# Substitutions in a minibinder for glyceraldehyde-3-phosphate dehydrogenase

The target is bacterial glyceraldehyde-3-phosphate dehydrogenase.

Target sequence: MTIKVGINGFGRIGRIVFRAAQKRSDIEIVAINDLLDAEYMAYMLKYDSTHGRFDGTVEVKDGHLIVNGKKIRVTAERDPANLKWDEVGVDVVAEATGIFLTDETARKHITAGAKKVVLTGPSKDNTPNVC

Starting binder sequence: SRAELLAEYERRLAEWEVPADTAYGFVGEFNRYMREARAELRRLRREGNYREYRRLRRIVRQAKAAYRVTHAPLAAPLKEAEDRMLEVLFKLIQ

All structures and binding effects described here are inferred by computation, not measured.

## Trial 1

How do Y24R, L86E, L92F and I93Y affect the starting binder, the first parent sequence?

Prediction: Binding is greatly reduced, and no reliable complex emerges. Binder L86, in helix 2, originally rests against target I16 and V17, where burying glutamate is probably costly. The other substitutions may also contribute.

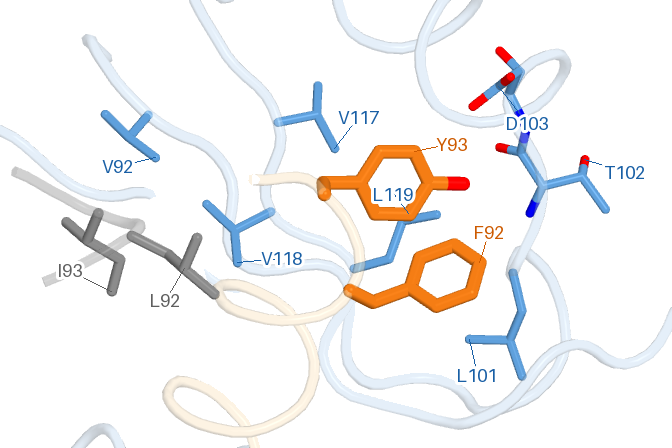
I93Y and L92F are overlaid on the parent pose near target V92 and V118, with old side chains gray, new ones orange and target residues blue. These views use one predicted model apiece and draw its polar contacts as dashes; the text counts only contacts that most of the models share.

## Trial 2

What follows from Y24Q, M85V, F90W and Q94N?

Prediction: The variant ranks far lower, with its placement uncertain. In the parent sequence, Y24 contacts target R12, T50 and H51, while F90 meets target A20, R24 and I27. Removing one ring and enlarging the other may spoil both fits.

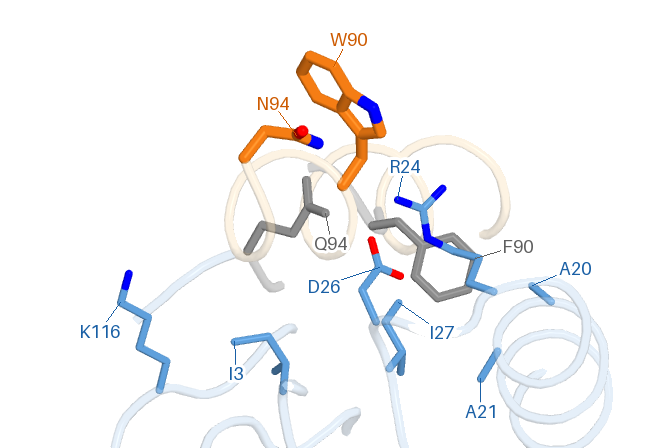
F90W and Q94N appear beside target A20, R24, D26 and I27.

## Trial 3

What is the effect of L6E, L13K, E47A and E82Q?

Prediction: Binding is essentially unchanged, so the parent sequence stays. Binder K13 trades leucine's packing against target P122 for a hydrogen bond to its backbone and contact with target I13 and G121. Binder Q82 still hydrogen-bonds to target H51, suggesting that charge is dispensable here.

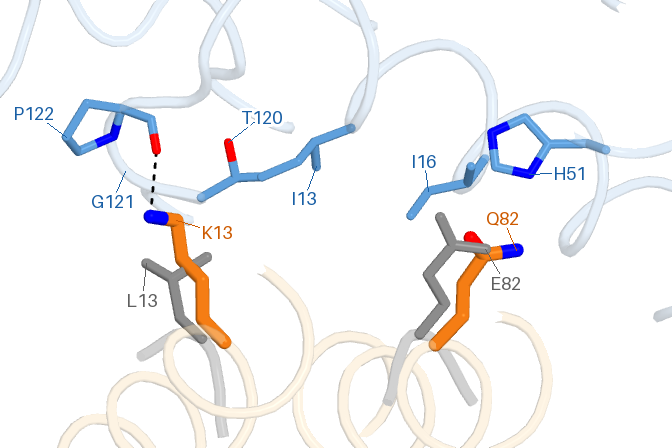
L13K and E82Q are shown with target I13, H51 and P122.

## Trial 4

How does the binder fare with E8L, L13D, R38H and E47A in helix 1?

Prediction: Expected affinity is far lower, without a dependable pose. Of these binder residues, only L13 has a steady target contact, with P122. Aspartate may be too short and polar to pack as leucine or lysine does.

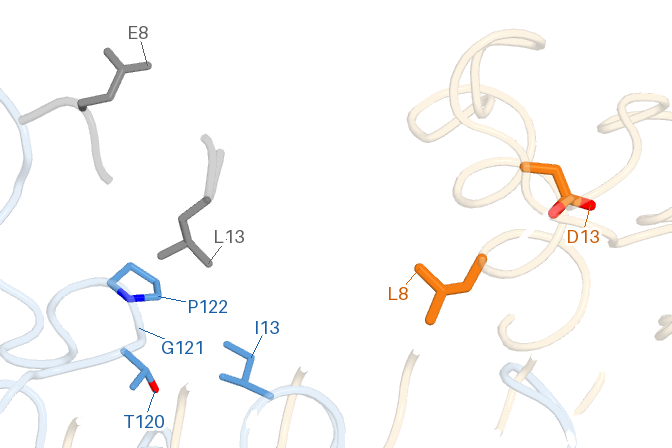
L13D and E8L are overlaid on the parent pose, with target I13 and P122 drawn.

## Trial 5

What do R2M, A7R, W16Y and A75M do together?

Prediction: Binding is improved, and this becomes the parent sequence. R2M removes a positive charge near target K116, plausibly easing repulsion, while binder M75 reaches from helix 2 to target T50. Binder Y16 keeps tryptophan's contact with target I13 but loses R12, and binder R7 has no steady partner. No substitution can be credited alone.

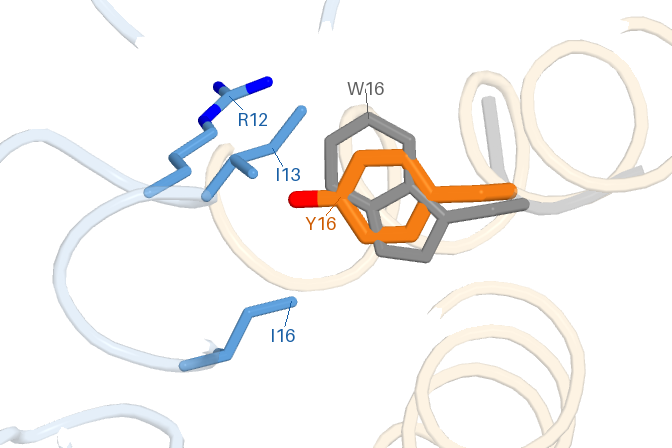
W16Y is shown beside target R12, I13 and I16.

## Trial 6

Where does a variant with Y9Q and L86F rank?

Prediction: It ranks lower. In helix 1, Q9 loses tyrosine's packing against target T120 and the hydrogen bond to its backbone. Binder F86 keeps target I16 and V17 and adds A20, but either this fails to compensate or the ring brings its own cost.

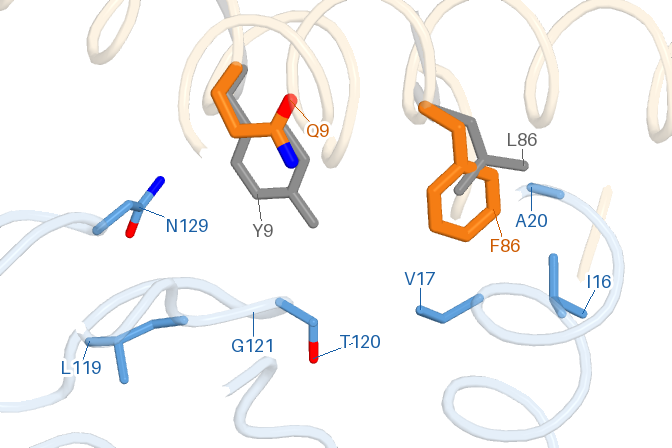
L86F and Y9Q appear with target I16, V17, A20 and T120.

## Trial 7

What happens with Y9N, D21Y, V27T and E82H?

Prediction: The set is strongly deleterious, leaving the modelled binding mode unresolved. Binder D21's salt bridge to target R12 cannot survive a change to tyrosine, and Y9N removes the ring lying against target T120. Either loss could matter.

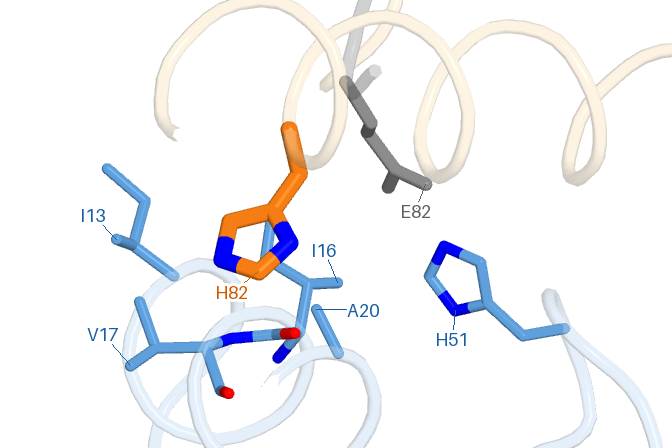
E82H is overlaid on the parent pose near target I16 and H51.

## Trial 8

How do L6E, R7A, R45A and Q94R affect binding?

Prediction: They are roughly neutral and are not kept. Binder E6 adds a hydrogen bond to the backbone of target V130, and binder R94 turns a hydrogen bond with target D26 into a salt bridge. Binder K79 now approaches target K23, so repulsion may offset these gains.

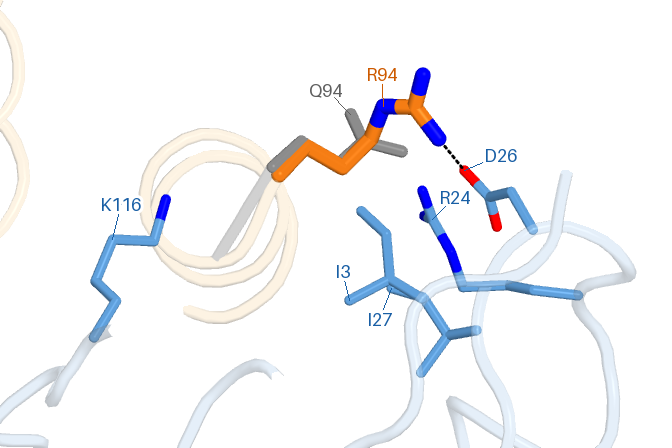
Q94R is drawn with target I3 and D26.

## Trial 9

What results from pairing L13H with P73K?

Prediction: The pair ranks higher and is carried forward. Binder H13 keeps leucine's contact with target P122 but loses G121, and binder position 73 stays off the interface. These local contacts do not explain the gain. It may arise elsewhere, as binder N31 now hydrogen-bonds to target S49, and binder Y24 and M75 meet target H51.

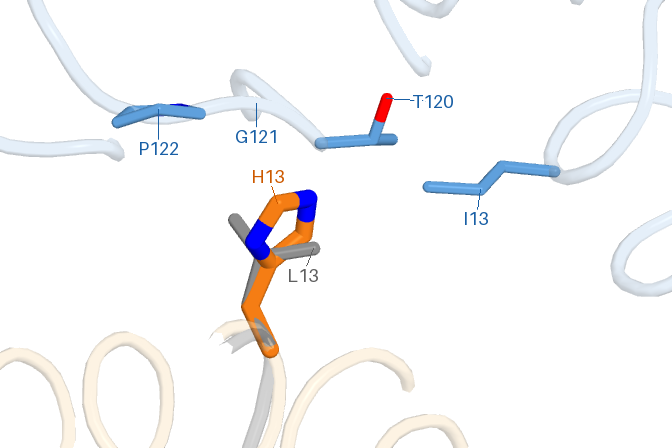
L13H appears beside target G121 and P122.

## Trial 10

How does the binder respond to L6P, Y24F, L86R and L92F?

Prediction: Computed binding is sharply reduced, with no trustworthy pose. Proline may disrupt helix 1, and L86R, like L86E, puts a charge where leucine meets the target's nonpolar I16 and V17. The role of binder Y24's hydroxyl cannot be separated out.

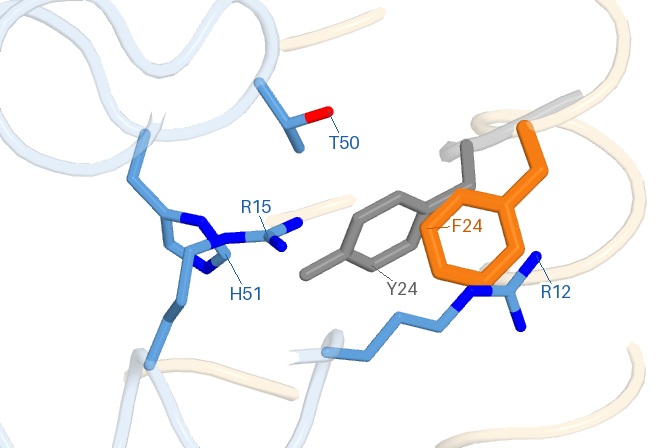
Y24F is overlaid on the parent pose beside target R12, T50 and H51.

## Trial 11

What do V27S, Y67S, L92W and I93E bring?

Prediction: They severely impair binding. At the end of helix 2, I93E gives up packing against target V92 and V118 for a salt bridge to target R24, close to the like-charged D26. Lost hydrophobic burial plausibly outweighs binder W92's broader packing and S27's new hydrogen bond to target T50.

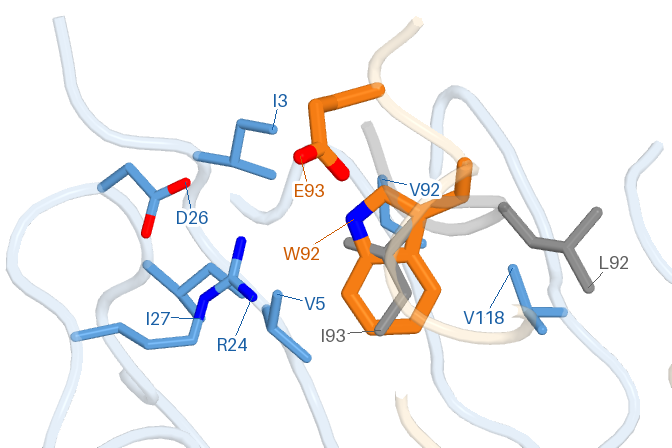
L92W and I93E are shown with target R24, D26, V92 and V118.

## Trial 12

Where do H13L, Y16R, V27T and Q94R leave the design?

Prediction: It ranks far lower and cannot be placed reliably. Binder L13 and R94 are tolerated in earlier designs, which casts suspicion on Y16R and V27T. The first replaces a ring against target I13 with a charge, and the second adds polarity against target S49 and T50.

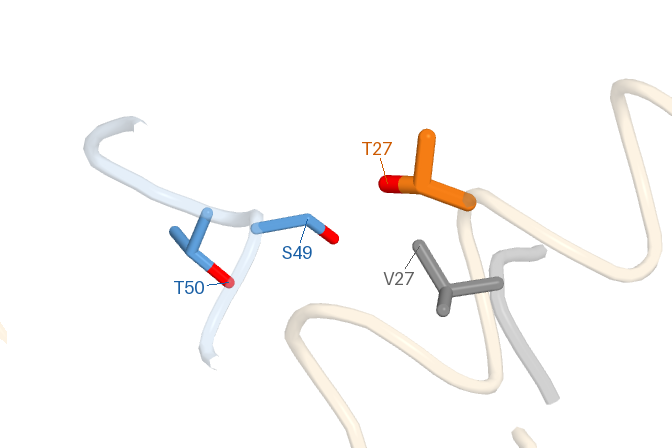
V27T appears beside target S49 and T50.

## Trial 13

What is expected of Y16F, D21R, L92M and I93Y?

Prediction: Affinity is much lower, and the complex is poorly defined. D21R turns the binder's salt-bridge partner for target R12 into a like charge, a plausible cause. Tyrosine may also fit poorly where binder I93 meets target V92 and V118.

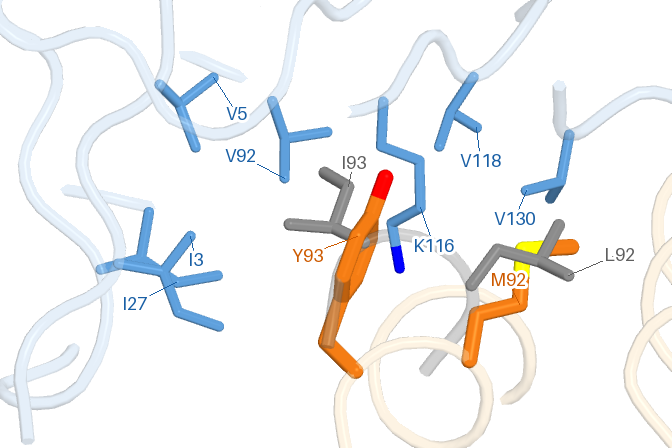
I93Y and L92M are overlaid on the parent pose near target V92, K116 and V118.

## Trial 14

How do L6E, E29R, N31Q and K79R change the ranking?

Prediction: The variant ranks higher and becomes the parent sequence. Binder E6 keeps leucine's contact with target P128, adds N129 and hydrogen-bonds to the backbone of V130. On the binder, Q31 preserves the hydrogen bond to target S49, R79 grazes target H51, and R29 has no steady partner. L6E also occurs in two neutral trials, so any benefit from it may depend on context.

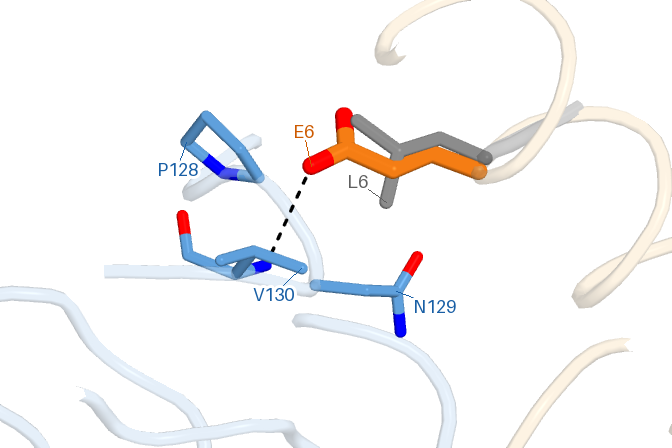
L6E is shown with target P128, N129 and V130.

## Trial 15

What comes of exchanging acid lengths through D21E and E82D?

Prediction: Binding is reduced. Binder position 21 loses its salt bridge to target R12, which pairs with binder D82 instead. Binder Y16 and Y24 lose packing against target I13 and against R12 and T50, respectively. The placement of these charges seems to matter.

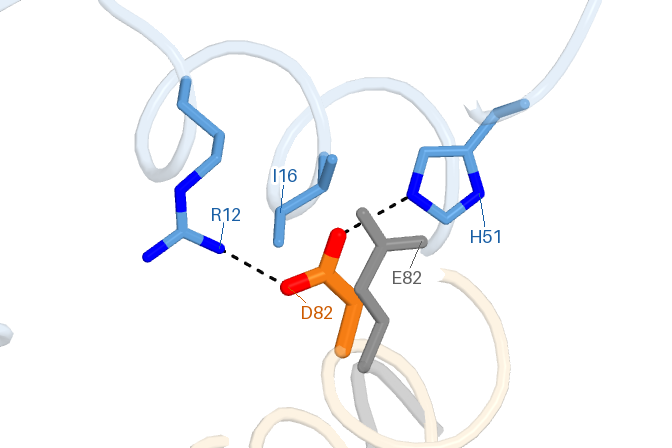
E82D appears with target R12, I16 and H51.

## Trial 16

What effect do M2Y and Q94I have at the binder's ends?

Prediction: Binding is about unchanged, and the parent sequence stays. Binder Y2 contacts target V130 as methionine does. In the terminal loop, I94 exchanges contact with target I3 and a hydrogen bond to D26 for packing against I27, apparently an even trade.

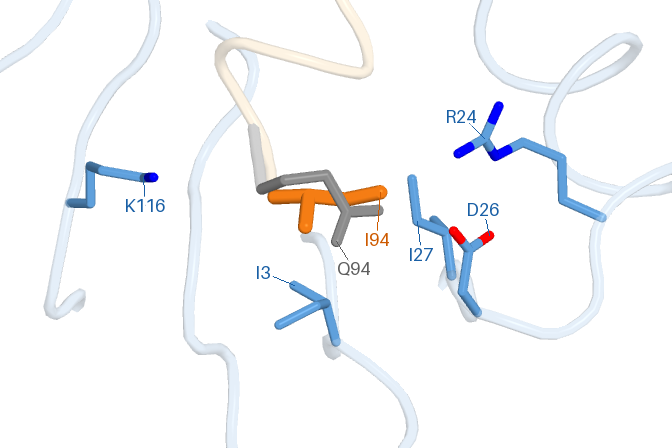
Q94I is drawn beside target I3, D26 and I27.

## Trial 17

How does a variant with E6Q, L78F, F90Y and I93Y compare?

Prediction: It ranks far lower. F90Y loses contact with target V17, A20 and A21, perhaps because a hydroxyl suits that nonpolar helix face poorly. Binder Q6 leaves target P128–V130 for the backbone of L119. New packing by binder F78 and Y93 does not make up the difference.

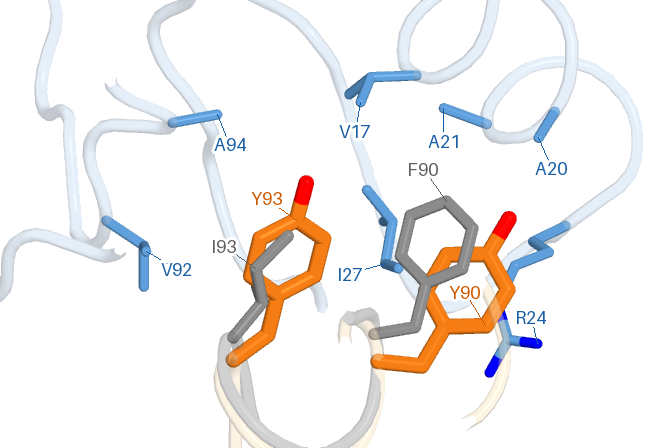
I93Y and F90Y appear with target V17, A20, I27 and V92.

## What the target wants from a binder

The best design comes from trial 14 and ranks far above the start, with a confidently predicted interface. It carries R2M, L6E, A7R, L13H, W16Y, E29R, N31Q, P73K, A75M and K79R.

Final sequence: SMAELEREYERRHAEYEVPADTAYGFVGRFQRYMREARAELRRLRREGNYREYRRLRRIVRQAKAAYRVTHAKLMAPLREAEDRMLEVLFKLIQ

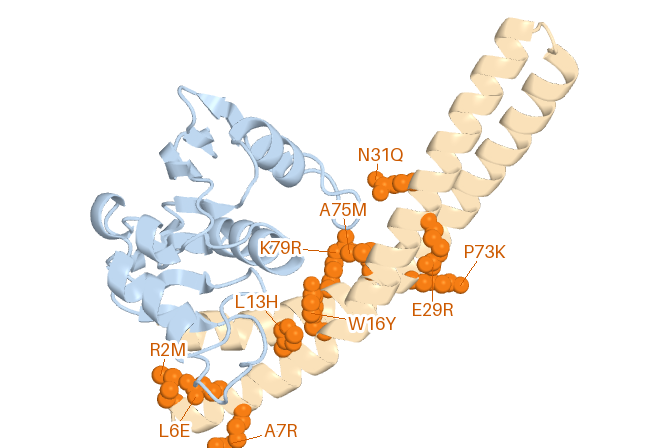
The final complex shows the target in pale blue and the binder in pale orange, with side chains that differ from the start as orange spheres.

In binder helix 2, the predictions favor a hydrophobic face: L86 and F90 against the target helix around V17 and A20, and L92 and I93 against the target strands bearing V92 and V118. Binder M75 lies against target T50 and H51, and position 82 suits glutamate or glutamine as a hydrogen-bond partner for H51.

In helix 1, they favor aromatic rings at 9, 16 and 24, facing target T120, I13 and R12 respectively, and aspartate at 21 to pair with target R12. An uncharged residue at binder position 2 avoids repelling target K116. Binder E6, H13, V27 and Q31 engage the target's loops through packing or hydrogen bonds.

The predictions disfavor charges at binder positions 16, 86 and 93, aspartate at 13, tyrosine at 90 or 93, small polar residues at 27, and replacing Y9 or D21. Because every trial combines substitutions, each of these preferences remains an inference.